# Designing a minibinder against a DUF504 protein

An arginine, long and positively charged, sits in a loop between an aspartate and a glycine on the target, a DUF504 domain-containing protein from Thermoplasmata. The site also includes aromatic residues on strands and several lysines. The binder is a 93-residue minibinder. All structures and outcomes here come from computation, not from binding experiments.

Target sequence: MIIRDILNRLRWKGDANFDEVRIWYIDRGAPNDVGVIAGKDVEKIGKSFIYTKGKAIPFHRVIRITYGDEVLFDRFRKDSPESSS

Starting binder: SPEEVQVIDAAAVDSEEQDSDIAKKIAEAMEGKLKVKSLKVRMTKKQMRRVAEKLINSPSTPPSVKEEAKAYADHADEMKDGEVVEIDADPDN

Computed backbone of the complex, before any changes:
């Protein structure tokens, strides 16, 4: 799973600061139907879910991952393997 | 599309009697059959495991819903006792 691999590399890579990670996901009912998770709020990166306090967000709802100003994943890019389903 | 988000707080009443109704609503929400924008369900570890098993074991559950239910069962195994987690069920699953 490409999203899990990105997040795991950032989590345990020695030179990355996970607090610079932002994760954008589909959250119907939130403003613009989009929720945002800051890296500091991620408690665990599971097999199929990102765990935060009181919420589990499946990887397939993720639309964008950034590290600082760098976009690491964007679901709506045409060439992204994860964007097709 | 409907504008209403429906929230079910199953953890407020920890009874097995509601499990089948919750499983049915989750499946209907993922299939786009509920007239809601999204269904949000708050469940304990035990509820999530039981609801996931009902979805997995029902022959009427679509394959895509069964895959999500298997992920919820795996998630329940990693939850702490007493933990309550909110999940989303809608056609974007």
């Amino acid at each position: 799973m490409i999203i899990r691999d990105i997040l795991n590399r950032l989590r345990w890579k020695g030179d990355a600061n996970f607090d610079e990670v932002r994760i954008w996901y589909i959250d119907r009912g939130a403003p613009n139907d989009v929720g945002v998770i800051a890296g500091k709020d991620v408690e665990k990166i599971g097999k199929s879910f990102i765990y935060t306090k009181g919420k589990a967000i499946p990887f397939h709802r993720v639309i964008r991952i950034t590290y600082g100003d760098e976009v690491l994943f964007d679901r709506f890019r045409k060439d992204s393997p994860e964007s097709s389903s | 599309s409907p504008e209403e988000v429906q929230v079910i707080d199953a953890a407020a009443v920890d009874s097995e009697e509601q499990d089948s109704d919750i499983a049915k609503k989750i499946a209907e929400a993922m299939e786009g059959k509920l007239k809601v924008k999204s269904l949000k369900v708050r469940m304990t570890k035990k509820q999530m495991r039981r609801v996931a098993e009902k979805l997995i074991n029902s022959p009427s559950t679509p394959p895509s819903v069964k895959e999500e239910a298997k992920a919820y069962a795996d998630h329940a195994d990693e939850m702490k006792d007493g933990e309550v987690v909110e999940i989303d069920a809608d056609p974007d699953n």

Mutations always refer to the binder. Each variant is made from the best design so far and compared with it.

## 1. V5E + E53K + P91D

What does V5E + E53K + P91D do to the starting design?

It makes a poorer predicted binder. The mutations add acids to the binder's first strand and its tail, and reverse a charge in its second helix. Neither design settles reliably on the target, so contacts cannot explain the result.

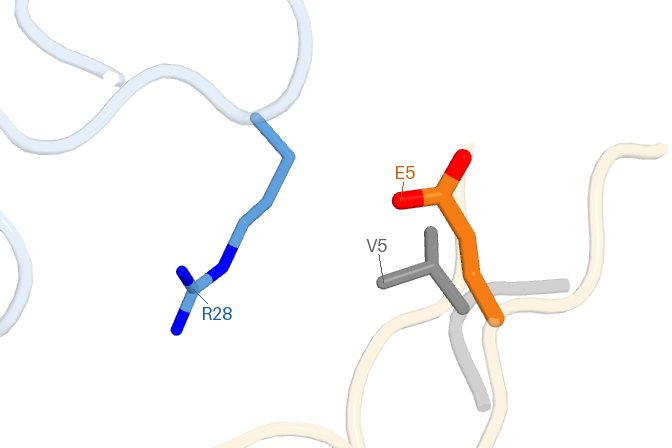
V5E near target Arg28, with the old binder laid onto the new pose, the old side chain in gray, the new one in orange and the target residue in blue. The close-ups each come from a single predicted structure, whose polar contacts are dashed; the discussion ignores those that don't recur across predictions.

## 2. K37N + E68R + D90N

How does K37N + E68R + D90N compare with the start?

This variant is also a poorer predicted binder. Binder loop residues Lys37 and Asp90 become neutral amides, while Glu68 in the third helix turns positive. The docking remains too uncertain to say what these residues touch.

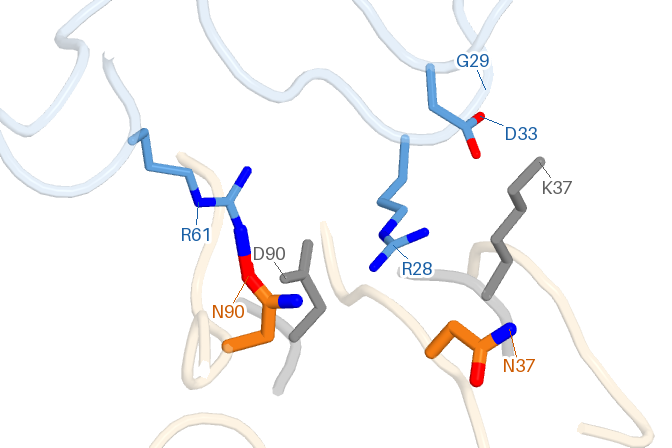
D90N and K37N, with target Arg28, Gly29, Asp33 and Arg61.

## 3. E86D

Does it matter if E86D shortens an acid in the binder's third strand?

Yes, the result is a poorer predicted binder. Aspartate keeps the charge with one less methylene of reach, but there is no dependable placement on the target from which to trace the loss.

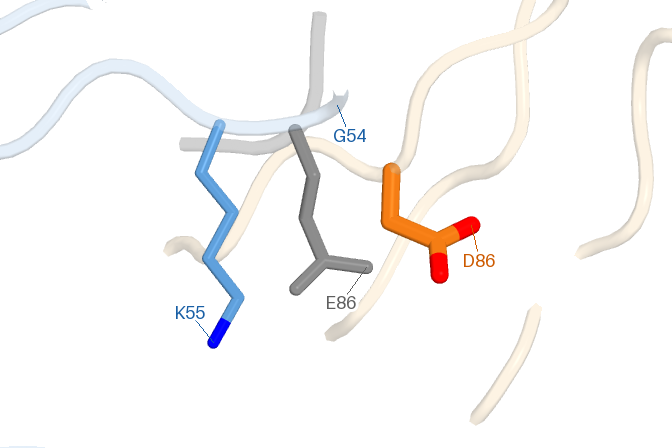
E86D, with target Gly54 and Lys55.

## 4. D74L + D88A + D90V

What follows when D74L + D88A + D90V trades three acids for nonpolar side chains?

A poorer predicted binder follows. Negative charge disappears from the binder's third helix, third strand and tail at once. With the complex still ill defined, no single mutation can be blamed.

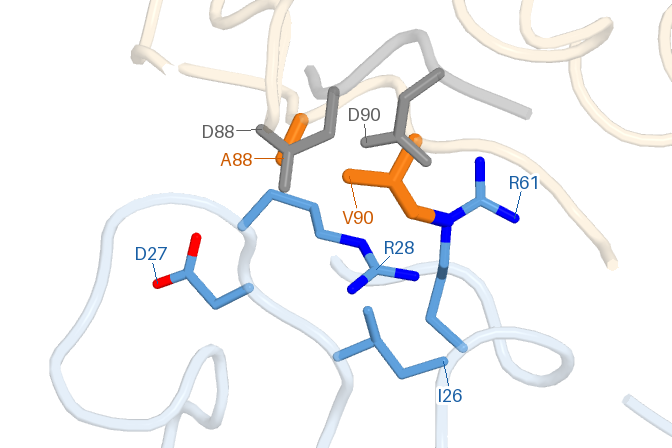
D90V and D88A, with target Ile26, Asp27, Arg28 and Arg61.

## 5. S38Y + E78F + D92L

How does the binder fare with the more hydrophobic side chains of S38Y + E78F + D92L?

It becomes a poorer predicted binder, and the start remains the best design so far. Aromatic rings in the second strand and third helix, together with a leucine in the tail, produce no trustworthy interface to interpret.

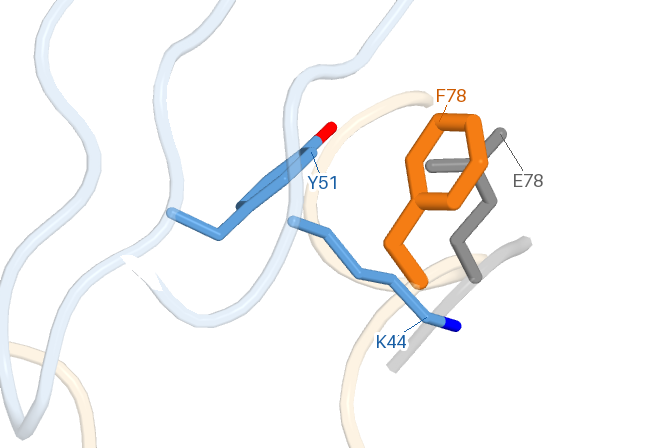
E78F, with target Lys44 and Tyr51.

## 6. H75A + D77E + V85I

What is the effect of H75A + D77E + V85I?

The variant is a far better predicted binder, and all three mutations are carried forward. For the first time, the binder has a well-defined position on the target. Binder Ala75, in the third helix, rests against target Phe49. Binder Ile85, in the third strand, lies along target Gly54, Lys55 and Ala56. Binder Glu77, also in the third helix, makes no lasting contact.

A small alanine may let the helix approach the aromatic ring more closely than histidine does, while isoleucine offers more nonpolar surface than valine. Because the mutations arrive together, none can claim the gain alone.

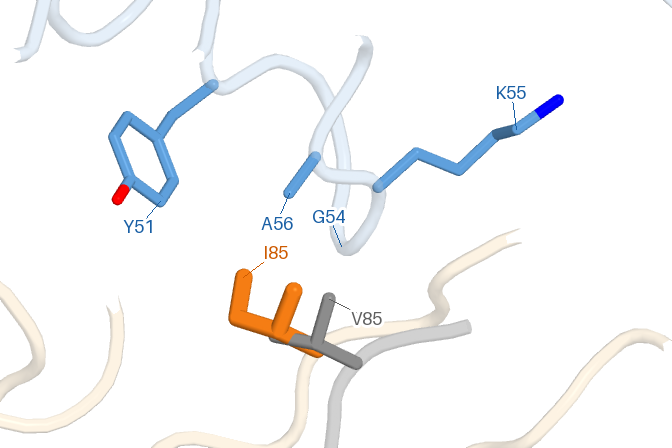
V85I, with target Tyr51, Gly54, Lys55 and Ala56.

## 7. S38W

What happens when S38W puts a large ring in the binder's second strand?

The design becomes a far poorer predicted binder. Tryptophan touches target Arg28, as serine does, but neighbouring binder Lys37 loses its backbone hydrogen bond and packing with that arginine, along with its salt bridge to target Asp33. The ring probably crowds the target loop away from the lysine.

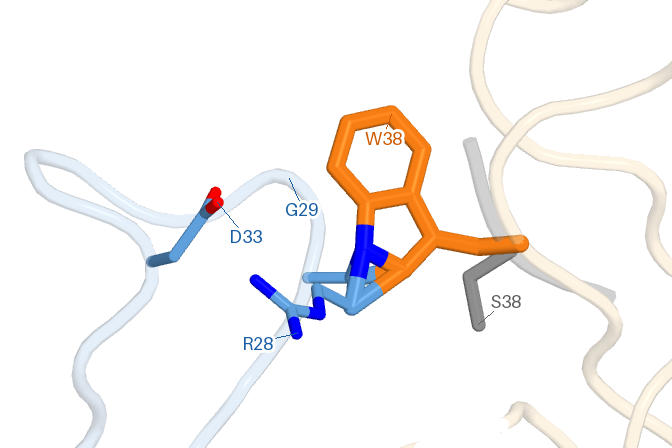
S38W, with target Arg28, Gly29 and Asp33.

## 8. A75M + I85P + D88E

Where does A75M + I85P + D88E stand against the best design so far?

It is a much poorer predicted binder, despite some added contacts. Binder Met75 reaches beyond target Phe49 to Tyr51 and Ala56, while binder Pro85 loses touch with target Gly54. Binder Glu88 keeps the salt bridge to target Arg61 and gains a hydrogen bond to the backbone of target Arg28, but it presses against the like-charged target Asp27. Binder Pro91 comes away from target Arg28.

Proline lacks a backbone NH and may distort the strand, though methionine's bulk or repulsion between the acids could also be responsible.

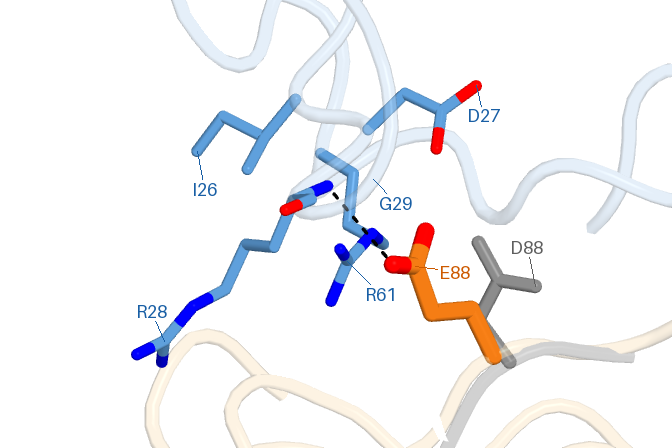
D88E, with target Ile26, Asp27, Arg28, Gly29 and Arg61.

## 9. E78D

Can aspartate stand in for glutamate in the third helix, as in E78D?

No, it gives a far poorer predicted binder. Binder Glu78 lies against target Gly46 and Tyr51, hydrogen bonds to that tyrosine and to the backbone of target Lys47, and uses its own backbone to bond to target Lys44.

Aspartate keeps the tyrosine contacts and forms a salt bridge with target Lys44, but gives up the rest. Binder Asn93 also loses its hydrogen bond to target Arg61. The shorter acid seems unable to span this part of the site.

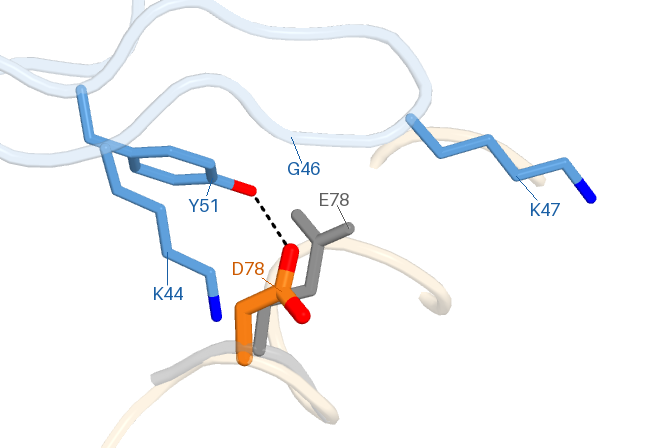
E78D, with target Lys44, Gly46, Lys47 and Tyr51.

## 10. D88A

What does D88A do on its own?

It yields a better predicted binder and is carried forward. Binder Asp88, in the third strand, forms a salt bridge with target Arg61 but also sits close to the negative target Asp27. Alanine only grazes the arginine, and binder Ile85 loses contact with target Lys55.

Relief from charge repulsion plausibly outweighs the lost salt bridge. Variant 4 contains the same mutation, but alongside two others and in a binder with no settled interface.

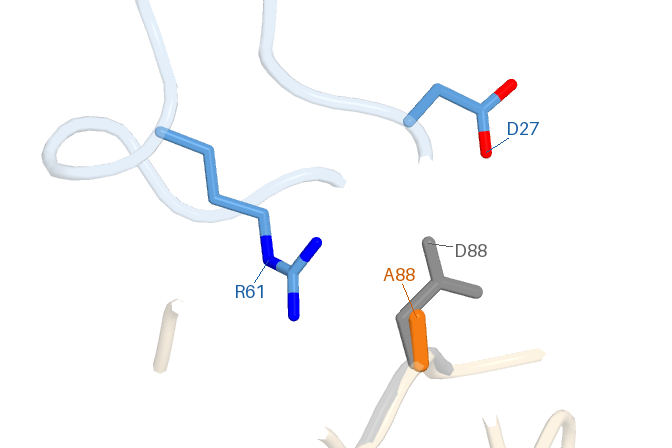
D88A, with target Asp27 and Arg61.

## 11. I26L + K37P + N93Q

How does I26L + K37P + N93Q affect the updated design?

The outcome is a poorer predicted binder. Binder position 26, in the first helix, has no regular target partner before or after. Proline at binder position 37 gives up lysine's contacts with target Arg28, Gly29 and Asp33. Binder Gln93 brushes target Arg75, whereas asparagine hydrogen bonds to target Arg61.

The binder's tail also loses packing against target Ile26 and Arg28. New contacts from binder Ser1, Val5 and Lys40 to the target's Arg28 loop apparently do not compensate.

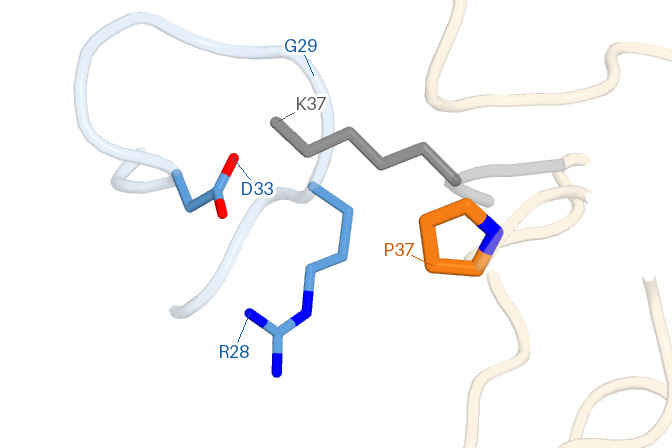
K37P, with target Arg28, Gly29 and Asp33.

## 12. E78Y

Does the aromatic side chain of E78Y suit the third helix?

No, this is a far poorer predicted binder. Tyrosine leans on target Lys44 and Gly46 but makes none of glutamate's hydrogen bonds. Binder Asp74 loses its salt bridge to target Lys47, and binder Glu86 its contact with target Lys55. Binder Lys40 gains a bond to the backbone of target Arg28, but neither this nor the ring's packing appears to replace the polar network.

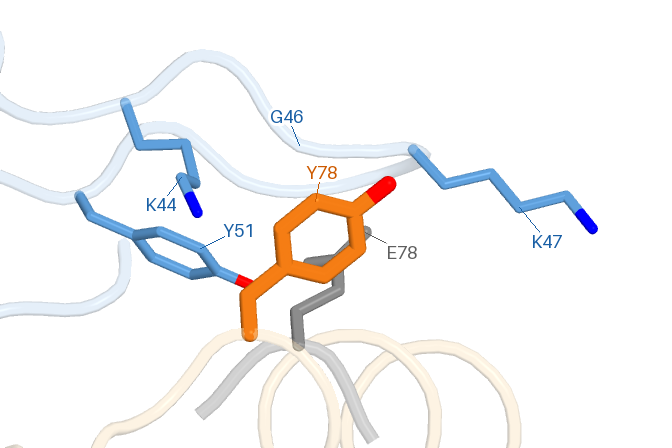
E78Y, with target Lys44, Gly46, Lys47 and Tyr51.

## 13. S38D + P91W + N93D

What comes of changing the second strand and tail with S38D + P91W + N93D?

A much poorer predicted binder results. Binder Asp38 gains salt bridges to target Arg28 and Arg61. However, binder Trp91 only skims target Arg28, where proline sits snugly, and binder Asp93 lacks asparagine's hydrogen bond to target Arg61.

Some packing is gained elsewhere, but hydrogen bonds vanish between binder Lys37 and target Arg28, and between binder Glu68 and target His60. The new charge pairs seem to come with a costly wider rearrangement.

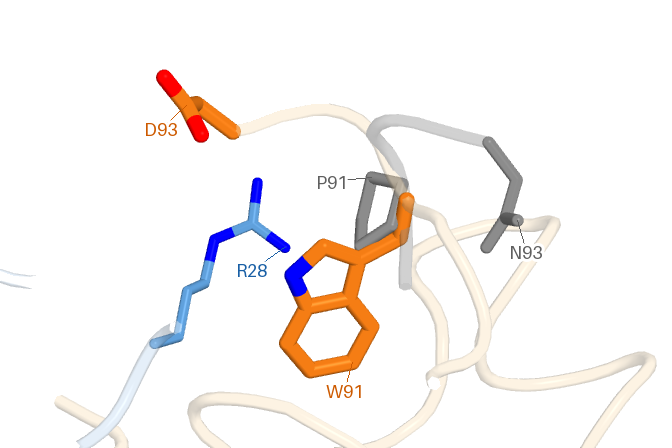
N93D and P91W near target Arg28, with the old binder laid onto the new pose.

## 14. E78K

What if E78K reverses a charge in the third helix?

The reversal makes a far poorer predicted binder. Lysine hardly meets target Lys44 and Tyr51, and glutamate's hydrogen bonds are gone. Among other shifts, binder Asp74 again loses its salt bridge to target Lys47. A positive side chain is probably unwelcome near these target lysines, and it cannot accept a hydrogen bond from a backbone NH.

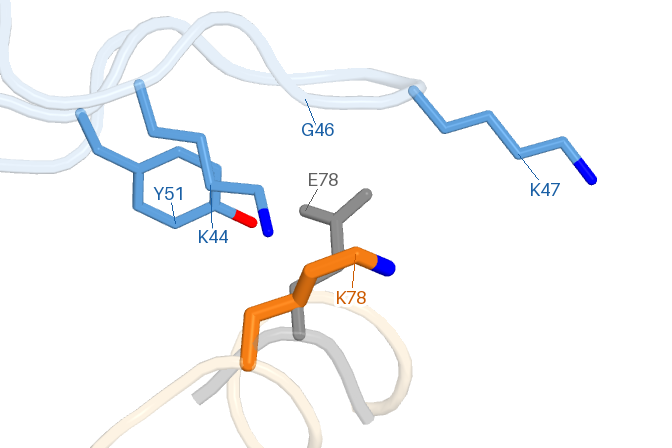
E78K, with target Lys44, Gly46, Lys47 and Tyr51.

## 15. E78D

Does E78D behave differently now that D88A is present?

It is once more a far poorer predicted binder. This time binder Asp78 keeps the backbone hydrogen bond to target Lys44, adds a salt bridge to it and still engages target Tyr51. It again misses target Gly46 and the Lys47 backbone, and binder Asp74 no longer lies against that lysine. The repeated loss suggests that reach matters even when charge is preserved.

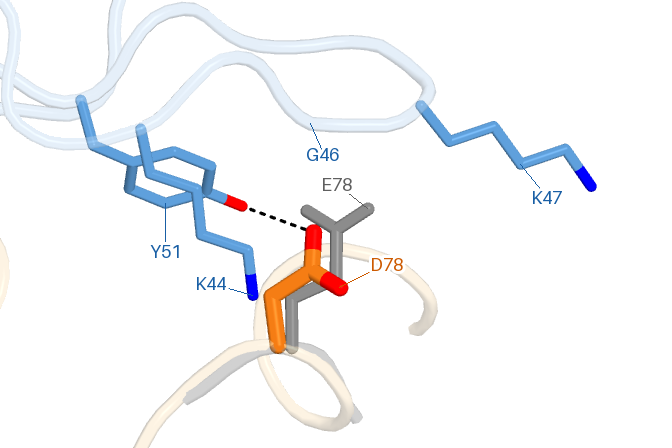
E78D, shown with target Lys44, Gly46, Lys47 and Tyr51.

## 16. S60N + E78D + P91A

How does the same aspartate fare beside two loop mutations, in S60N + E78D + P91A?

The combination is a much poorer predicted binder. Binder position 60 has no stable target contact in either form. Binder Asp78 now touches only target Lys44, and binder Ala91 loses proline's contact with target Arg28. That arginine also loses its hydrogen bond with binder Lys37 and its salt bridge with binder Asp90. Since E78D alone causes a large drop, the cost of the other mutations is unclear.

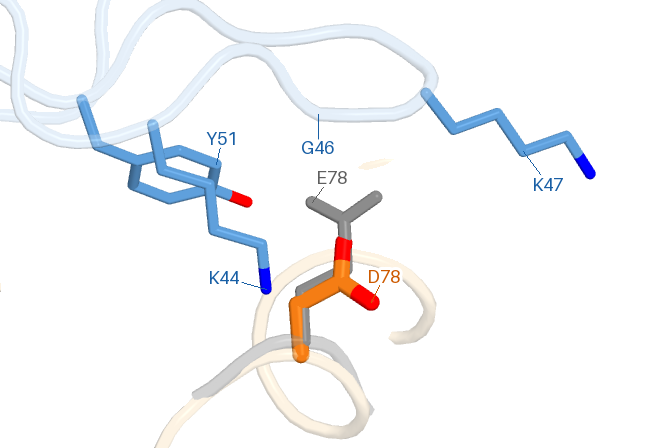
E78D beside target Lys44, Gly46, Lys47 and Tyr51.

## 17. S38N + A71E + P91D

What is the result of S38N + A71E + P91D?

These mutations give a far poorer predicted binder. Binder Asn38 still touches target Arg28, but binder Asp91 does not, and binder Lys37 loses its hold on target Arg28 and Asp33. In the third helix, binder Glu71 meets target Ser48 as well as Phe49, placing a charge where alanine offers the ring a methyl group. Either the disturbed loop contacts or that mismatch could explain the drop.

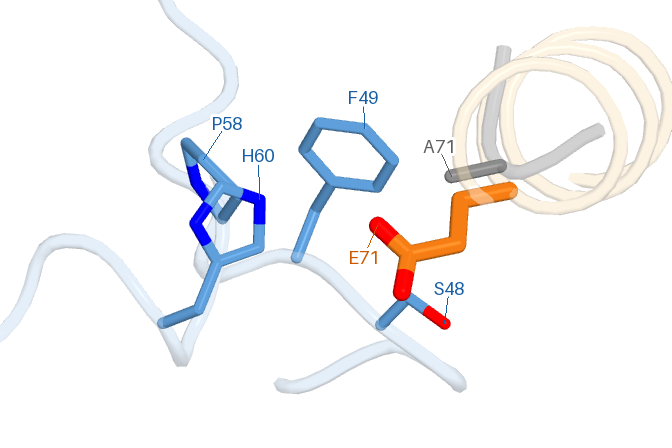
A71E, with target Ser48, Phe49, Pro58 and His60.

## 18. I87V

Does trimming a side chain in the third strand with I87V make a difference?

The variant is about as good a predicted binder as the best design so far, which stays in place. Both isoleucine and valine make only glancing contact with target Ala56, so the missing carbon probably contributes little to the interface.

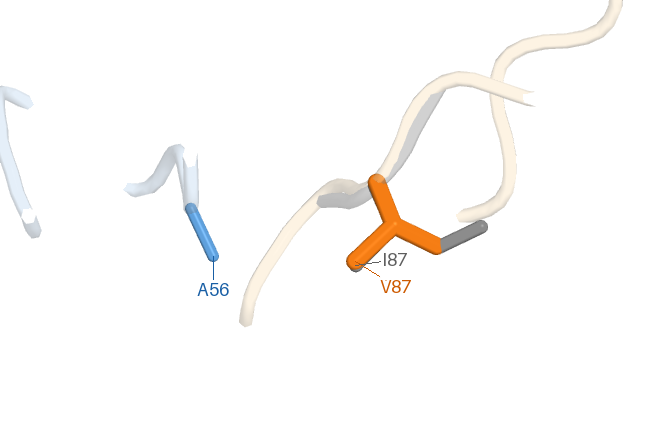
I87V, with target Ala56.

## The best design and what the target wants

The best design overall is variant 10, carrying H75A + D77E + V85I + D88A. It is a far better predicted binder than the start, with a confidently modelled interface.

Final binder: SPEEVQVIDAAAVDSEEQDSDIAKKIAEAMEGKLKVKSLKVRMTKKQMRRVAEKLINSPSTPPSVKEEAKAYADAAEEMKDGEVIEIAADPDN

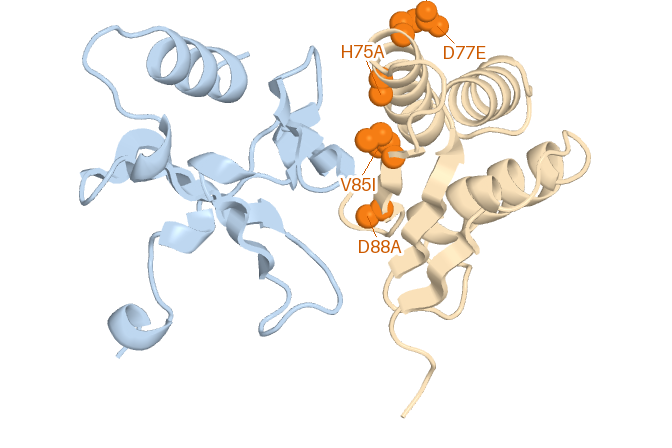
The whole final complex, with the target in pale blue, the binder in pale orange and the side chains that differ from the start as orange spheres.

The predictions most clearly favor glutamate at binder position 78. It reaches both target Tyr51 and the backbone of target Lys47, and aspartate, tyrosine and lysine all lose that backbone bond. Along the same helix, binder Asp74 pairs with target Lys47 and binder Glu68 bonds to target His60. Binder Ala71, Tyr72 and Ala75 cover target Phe49. Small nonpolar residues appear preferred at 71 and 75, although neither position is tested alone.

In the binder's third strand, the favored design has a hydrophobic Ile85 against target Gly54 and Ala56, with the backbone of binder Glu86 hydrogen bonding to the same residues. Position 87 accepts isoleucine or valine, and at 88 the predictions prefer alanine to an acid beside target Asp27.

Around target Arg28, they favor keeping binder Lys37, a small Ser38 and the tail of Asp90, Pro91 and Asp92. Nearby, binder Lys40 pairs with target Asp27 and binder Asn93 bonds to target Arg61. They argue against bulk at binder position 38 and, less certainly, against proline at 37 or 85 and the replacement of Pro91. Throughout, they disfavor adding a salt bridge or a larger side chain at the expense of existing backbone hydrogen bonds.